# Designing a minibinder for aminoglycoside adenylyltransferase

The target is aminoglycoside adenylyltransferase.

Target sequence: MTVSSDADKQLALIVEVQDLARELGIEVWLRGGWAMDFYLGRVTREHVDVDWFAWAEDAPALTVAFAARGFVRLARAPAEQQLDYTTGDVELGFAFLARDPEGHVIVAGGPWAGARWPDGMLDTPPGKLAGVSCPIISPEAQIEIKLMTPVWRPHRPRRPKDAEDIERLREGLAR

Starting binder sequence: MQFDEDVLEKAFSLLAEKGGDLKAAVEELMRMARSSEDPELYREMLEALRVKFGPRYEKAERELQ

Co-folded model of the target and the binder:
């Protein structure tokens, strides 16, 4: 099953990134499709990549650590906004967080720098899937971020999987 | 979640229709709130954008004065 093969590689990468974050003493949270699956406790669909949040001040340490491990950087965005990498088989990326003077969690860089991430995004228990426990953003934040996709990508139609993901998250919250 | 998902979706959809132009979105919502028989939806949408965009919203608001 092709979904199972790619999912196994991505799960292994999730464990590797968690181990690295622990070694560096930094915080990371899953976001995107894997954060949803870790919240729900099952693999719901194929995922293109493994997406994370990290604090902007940790970006230099991440850059050094991934270079030392032979990950190849994908130059898709300025480093203060996002860092993307590939292993050749699997892609991952980090979007960066900061705090404003009032303590709100905000977009750290790029054209939307200063915009607030959803309230309580980082204040949720770790997700669990396939015997792996991993910090995730809250299911409510996942929904709000998916609702924002048309703002971030104003010339792209909303993808069917975004609506499906929102519905899955709503069902999970109702349990 | 501070706001109803329906309010958020409508506010973000309008902003997307304006190509991410926050000033244009705020201007239209202010007009709708003023002219509508049921302005509360539009006021909630404005508040959602204010909370989400903070200083960017404040700048847009000043430019519309």
């Amino acid at each position: 099953m092709t979904v199972s093969s790619d999912a196994d590689k991505q799960l292994a990468l999730i464990v590797e990134v968690q181990d690295l974050a622990r070694e560096l003493g930094i915080e990371v949270w899953l976001r995107g499709g894997w954060a949803m699956d870790f919240y729900l406790g099952r693999v719901t669909r194929e995922h293109v990549d493994v997406d994370w949040f990290a604090w902007a001040e940790d970006a230099p340490a991440l850059t050094v650590a991934f270079a030392a491990r032979g990950f190849v950087r994908l130059a898709r965005a300025p480093a203060e906004q996002q860092l993307d990498y590939t292993t050749g088989d699997v892609e991952l990326g980090f979007a960066f967080l900061a705090r404003d003077p009032e303590g709100h969690v905000i977009v750290a860089g790029g054209p939307w720098a200063g915009a607030r991430w959803p309230d309580g995004m980082l204040d949720t228990p770790p997700g669990k899937l396939a015997g792996v426990s991993c910090p995730i953003i809250s299911p409510e934040a996942q929904i709000e971020i998916k609702l924002m996709t048309p703002v971030w990508r104003p010339h792209r139609p909303r993808r069917p999987k975004d609506a499906e993901d929102i519905e899955r998250l709503r069902e999970g919250l109702a349990r | 979640m501070q706001f109803d998902e329906d309010v958020l979706e409508k506010a973000f959809s309008l902003l997307a229709e304006k190509g991410g132009d926050l000033k244009a979105a705020v201007e239209e919502l202010m007009r709708m709130a003023r002219s509508s028989e049921d302005p509360e939806l539009y006021r909630e949408m404005l508040e959602a954008l204010r909370v989400k965009f903070g200083p960017r919203y404040e700048k847009a608001e000043r430019e519309l004065q």

All structures and binding outcomes here are computed predictions, and none has been measured in an experiment.

## F53→N

Suppose the binder's F53 is replaced with asparagine. What happens to binding?

Result: Predicted binding decreases sharply. In the starting design, F53 in helix 3 rests against the target's W112 and A115. The variant cannot be placed reliably on the target, probably because a small polar amide is a poor substitute for a ring on this nonpolar surface. The starting design remains the running best.

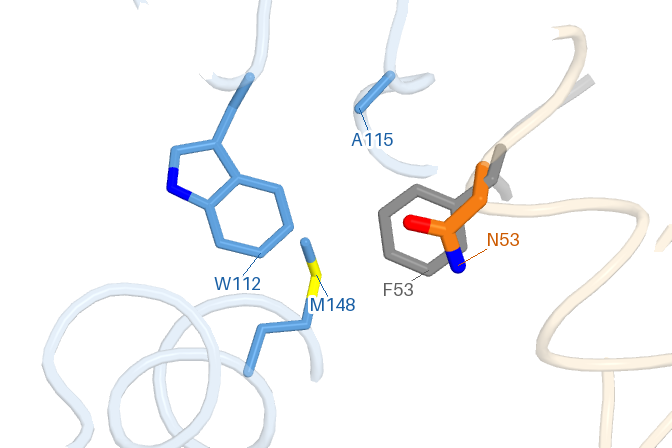
F53→N near the target's W112, A115 and M148, with the old side chain gray, the new one orange and target residues blue. Dashes in these pictures mark polar contacts in a single prediction; the discussion ignores those that don't recur across predictions.

## E5→G

What is the likely effect of E5→G in the binder's helix 1?

Result: Likely a loss in binding. E5 lies against the target's I143 and forms a salt bridge with R170, whereas the glycine variant has no dependable modelled position. Glycine removes the side chain and may also weaken the helix. E5 stays.

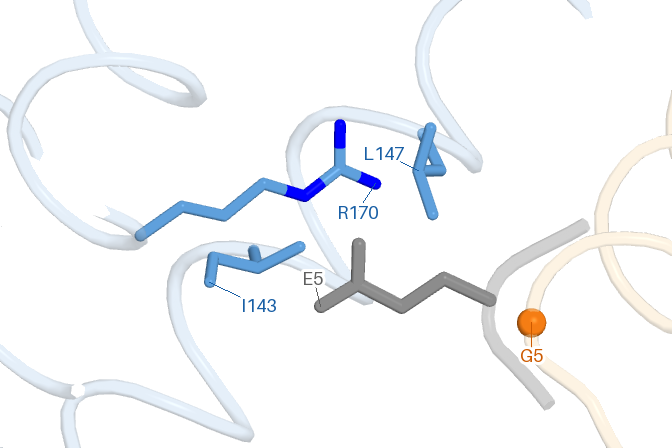
E5→G with the target's I143, L147 and R170.

## E5→Y

Would E5→Y tighten or loosen the binder's grip on the target?

Result: Neither, likely. Tyrosine gives up the salt bridge to the target's R170 but keeps contact with I143 and reaches L147. Together with the glycine variant, this suggests that covering the nonpolar patch can make up for losing the charge. The running best is unchanged.

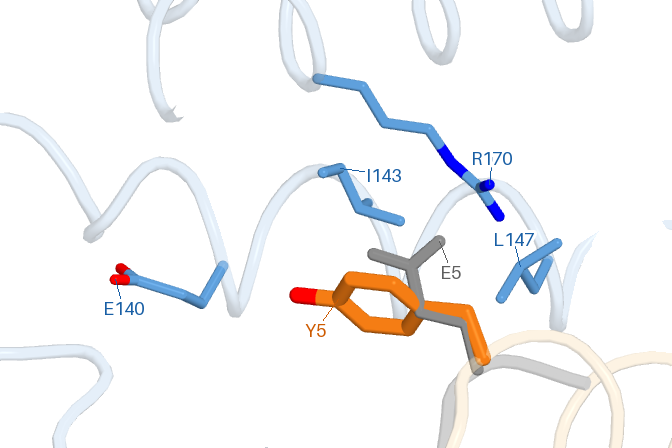
E5→Y with the target's E140, I143, L147 and R170.

## K52→Y

K52→Y in the binder's helix 3: keep or toss, as far as binding goes?

Result: Either, since predicted binding is about the same. Tyrosine preserves the backbone-to-backbone hydrogen bond with the target's R116 and the contacts with R116 and M148. A further hydrogen bond to the R116 backbone disappears, and the salt bridge to E144 becomes a hydrogen bond. The binder's E5 and L8 also reach the target's L147. A neutral donor seems adequate here, but the running best retains K52.

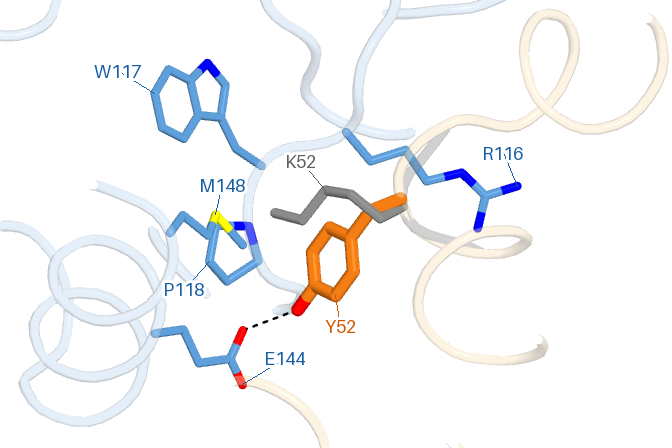
K52→Y with the target's R116, E144 and M148.

## A16→T

If A16→T is introduced in the binder's helix 1, what happens to binding?

Result: Binding is predicted to decrease. Alanine nestles against the target's P150 and V151, while threonine keeps the P150 contact and hydrogen-bonds to the V151 backbone. The added bond may not repay the cost of fitting a larger, branched side chain into a helix so close to the target. A16 stays.

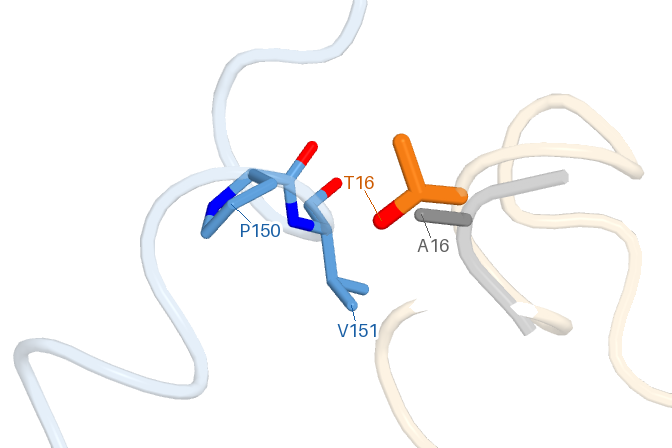
A16→T with the target's P150 and V151.

## S13→D

What effect is S13→D, in the binder's helix 1, likely to have?

Result: Likely a gain in binding. Serine has no consistent partner, but aspartate forms a salt bridge with R158 in a target loop. The binder's E5 and L8 also gain contact with the target's L147. Pairing opposite charges plausibly helps anchor the helix, and this variant becomes the running best.

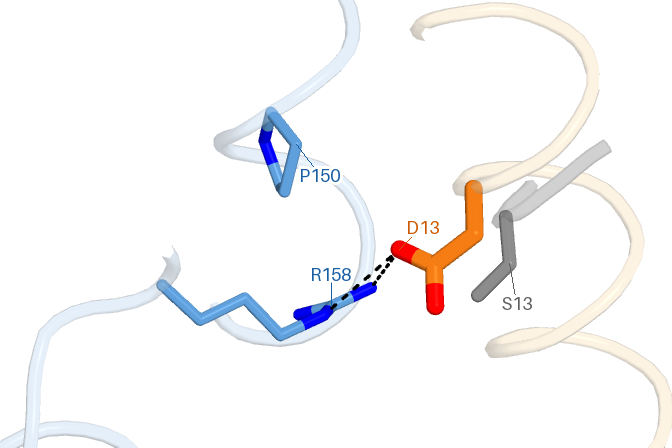
S13→D with the target's P150 and R158.

## F53→R

Does F53→R tighten or loosen the binder's hold?

Result: It is predicted to loosen it greatly. Phenylalanine covers the target's W112 and A115, and with arginine the model finds no convincing bound arrangement. As with asparagine, a polar end group seems ill suited to this surface, even on a long side chain. The running best keeps F53.

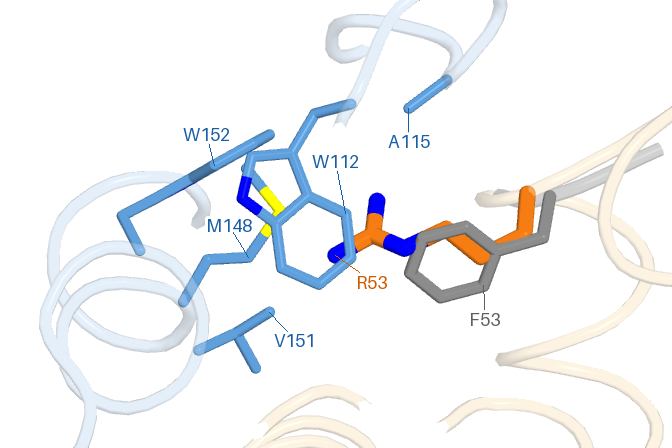
F53→R with the target's W112, A115, M148 and V151.

## Q2→L

Q2→L in the loop that begins the binder: keep or toss?

Result: Either, as modelled binding hardly changes. Glutamine makes no lasting contact, and leucine only grazes the target's D119. An acidic residue offers a nonpolar side chain little, and this position appears peripheral. Q2 stays.

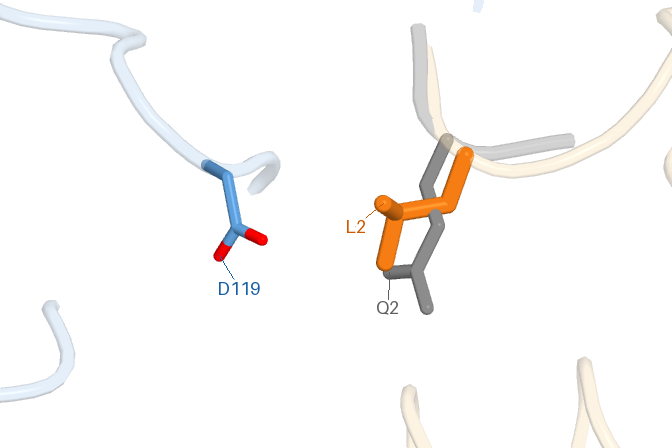
Q2→L with the target's D119.

## A16→K

What happens to binding when the binder receives A16→K?

Result: Predicted binding decreases. In the running best, alanine touches the target's P150. Lysine keeps that contact, extends to P154 and hydrogen-bonds to the R156 backbone, so the contacts alone do not explain the loss. Like threonine, it may be too large for a close approach, and its charge may sit poorly near the target's arginines. The replacement is dropped.

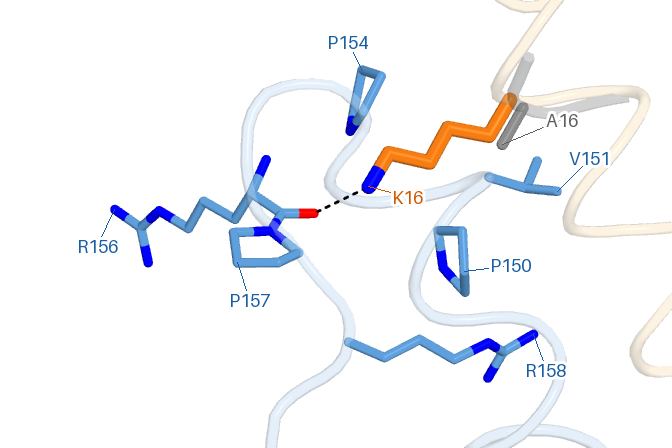
A16→K with the target's P150, P154, R156 and R158.

## F53→I

What is the likely effect of F53→I on the binder?

Result: Likely a loss in binding. Isoleucine still meets the target's W112 but no longer reaches A115. The binder's P55 gains contact with the target's G114, while the binder's M1 loses the target's I143 and E144, and its L8 loses L147. Nonpolar character seems to limit the damage compared with asparagine or arginine, but the broad ring apparently fits best. F53 stays.

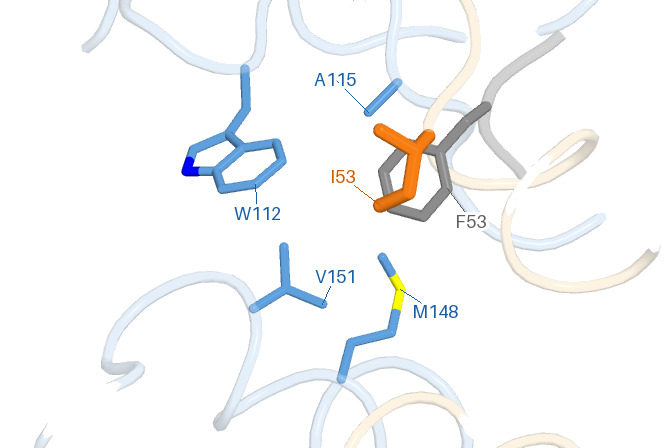
F53→I with the target's W112, A115, M148 and V151.

## D13→L

Would D13→L make the binder's grip tighter or looser?

Result: Much looser, by prediction. Leucine trades the salt bridge with the target's R158 for contact with P150, and the binder's A16 regains the target's V151. These nonpolar contacts apparently cannot compensate for putting a bulky group with no hydrogen-bonding ability beside the arginine. The running best keeps D13.

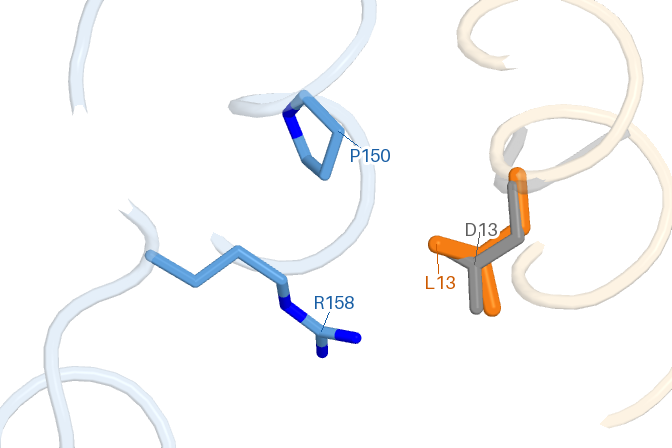
D13→L with the target's P150 and R158.

## E9→Q

Is E9→Q, in the binder's helix 1, one to keep or toss?

Result: Either, with binding expected to stay about level. Glutamine lies along the target's L147 and R158 as glutamate does, but loses the salt bridge to R158. That charge may be dispensable because the binder's D13 already pairs with the same arginine. E9 stays.

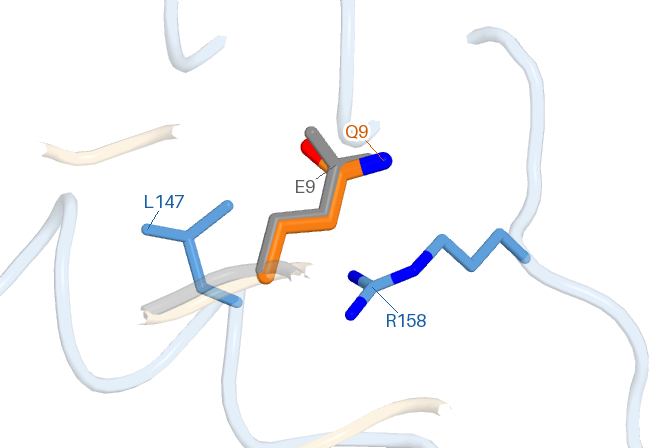
E9→Q with the target's L147 and R158.

## R56→H

Suppose R56→H goes into the binder's helix 3. What happens to binding?

Result: Predicted binding increases. Histidine keeps the contact with the target's W112 and the hydrogen bond to the A113 backbone, but loses the one to the P111 backbone. The binder's P55 now meets the target's G114. Meanwhile, the binder's M1 and L8 lose the target's I143 and L147, respectively, and its K52 loses a hydrogen bond to the target's R116 backbone.

The contacts do not readily account for the gain, though a compact ring may settle against W112 more easily than a flexible arginine. This variant becomes the running best, carrying S13→D + R56→H.

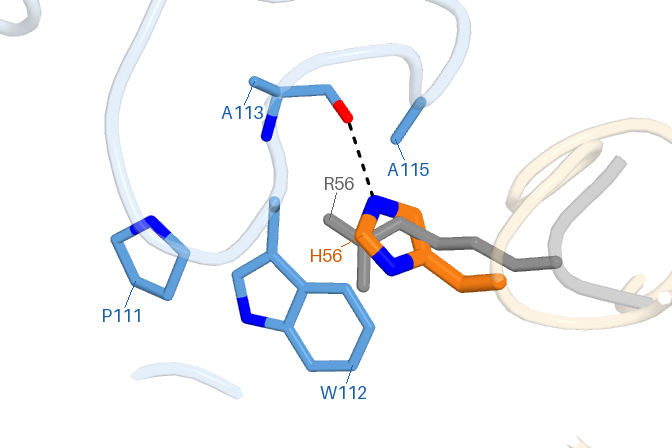
R56→H with the target's P111, W112, A113 and A115.

## A16→G

How is A16→G in the binder likely to affect binding?

Result: Likely a gain. Where alanine presses on the target's P150, glycine only skims P150, P154 and H155, and the binder's L15 gains contact with the target's W112. Removing the methyl group may let helix 1 sit more snugly, which fits the losses with threonine and lysine. The replacement joins the running best.

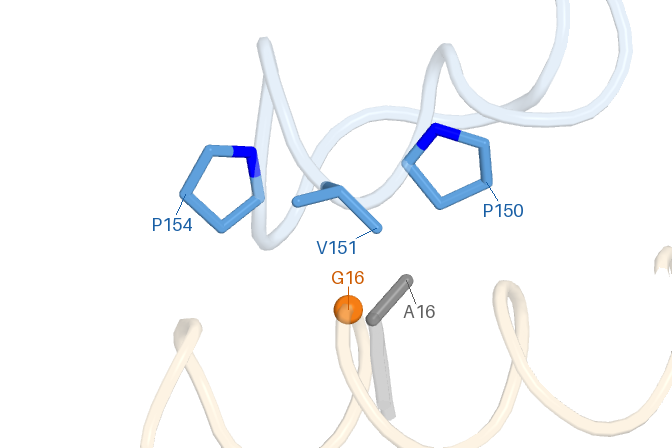
A16→G with the target's P150, V151 and P154.

## D13→S

Would returning to the binder's original serine, D13→S, tighten or loosen the grip?

Result: Probably neither. Serine now hydrogen-bonds to the target's R158 in place of the salt bridge, and the binder's E9 adds a backbone hydrogen bond with that arginine. Serine had no steady partner in the starting design, so the intervening replacements may have brought it within reach. The value of aspartate seems to depend on its surroundings. D13 stays.

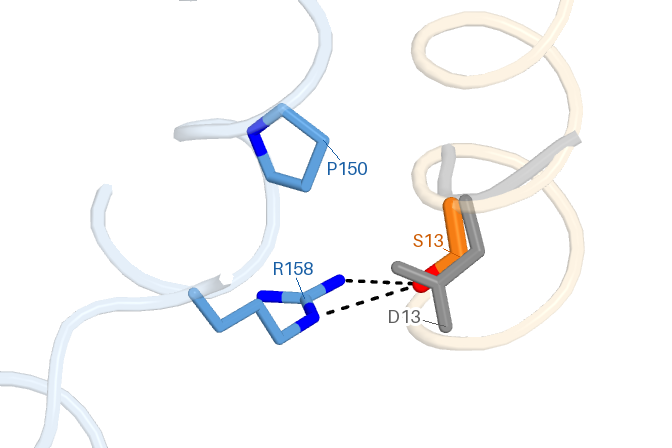
D13→S with the target's P150 and R158.

## K52→E

For binding, is the binder's K52→E worth keeping, or should it be tossed?

Result: Toss it, as predicted binding worsens greatly. K52 pairs backbone to backbone with the target's R116 and forms a salt bridge with E144. The glutamate variant yields no trustworthy placement. Since neutral tyrosine is tolerated, repulsion from E144 is a likelier cause than the missing positive charge alone. K52 stays.

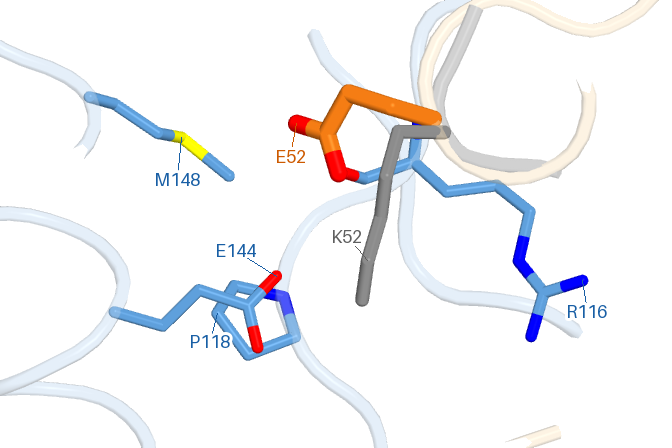
K52→E, laid onto the earlier design's pose, with the target's R116, E144 and M148.

## What this target wants from a binder

The best design carries S13→D + A16→G + R56→H. It is predicted to bind far better than the starting design, and its interface is modelled with confidence.

Final binder sequence: MQFDEDVLEKAFDLLGEKGGDLKAAVEELMRMARSSEDPELYREMLEALRVKFGPHYEKAERELQ

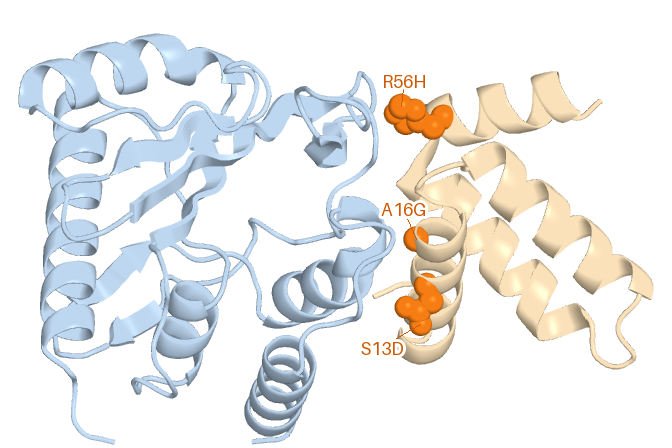
The whole final complex, with the target pale blue, the binder pale orange and the side chains that differ from the start as orange spheres.

In helix 3, the predictions favor phenylalanine at binder position 53, against the target's W112, A115 and V151. Isoleucine falls short there, and asparagine and arginine do far worse. They favor histidine over arginine at 56, beside the target's W112 and A113. Position 52 pairs with the target's R116 backbone and appears to need a hydrogen-bond donor for E144, such as lysine or tyrosine, with negative charge best avoided.

In helix 1, the predictions favor a side chain at 5 large enough to cover the target's I143, with glutamate or tyrosine preferred to glycine. Position 13 suits a small polar partner for the target's R158, meaning aspartate or, in the final setting, serine, while leucine is strongly disfavored. At 16, beside the target's P150, glycine is favored, and the larger threonine and lysine fare worse than alanine despite their added hydrogen bonds.

Binder positions 2 and 9 tolerate the replacements tried. The binder's L8, F12, L15 and L22 also line the modelled interface, but they are never varied, so their preferences remain untested.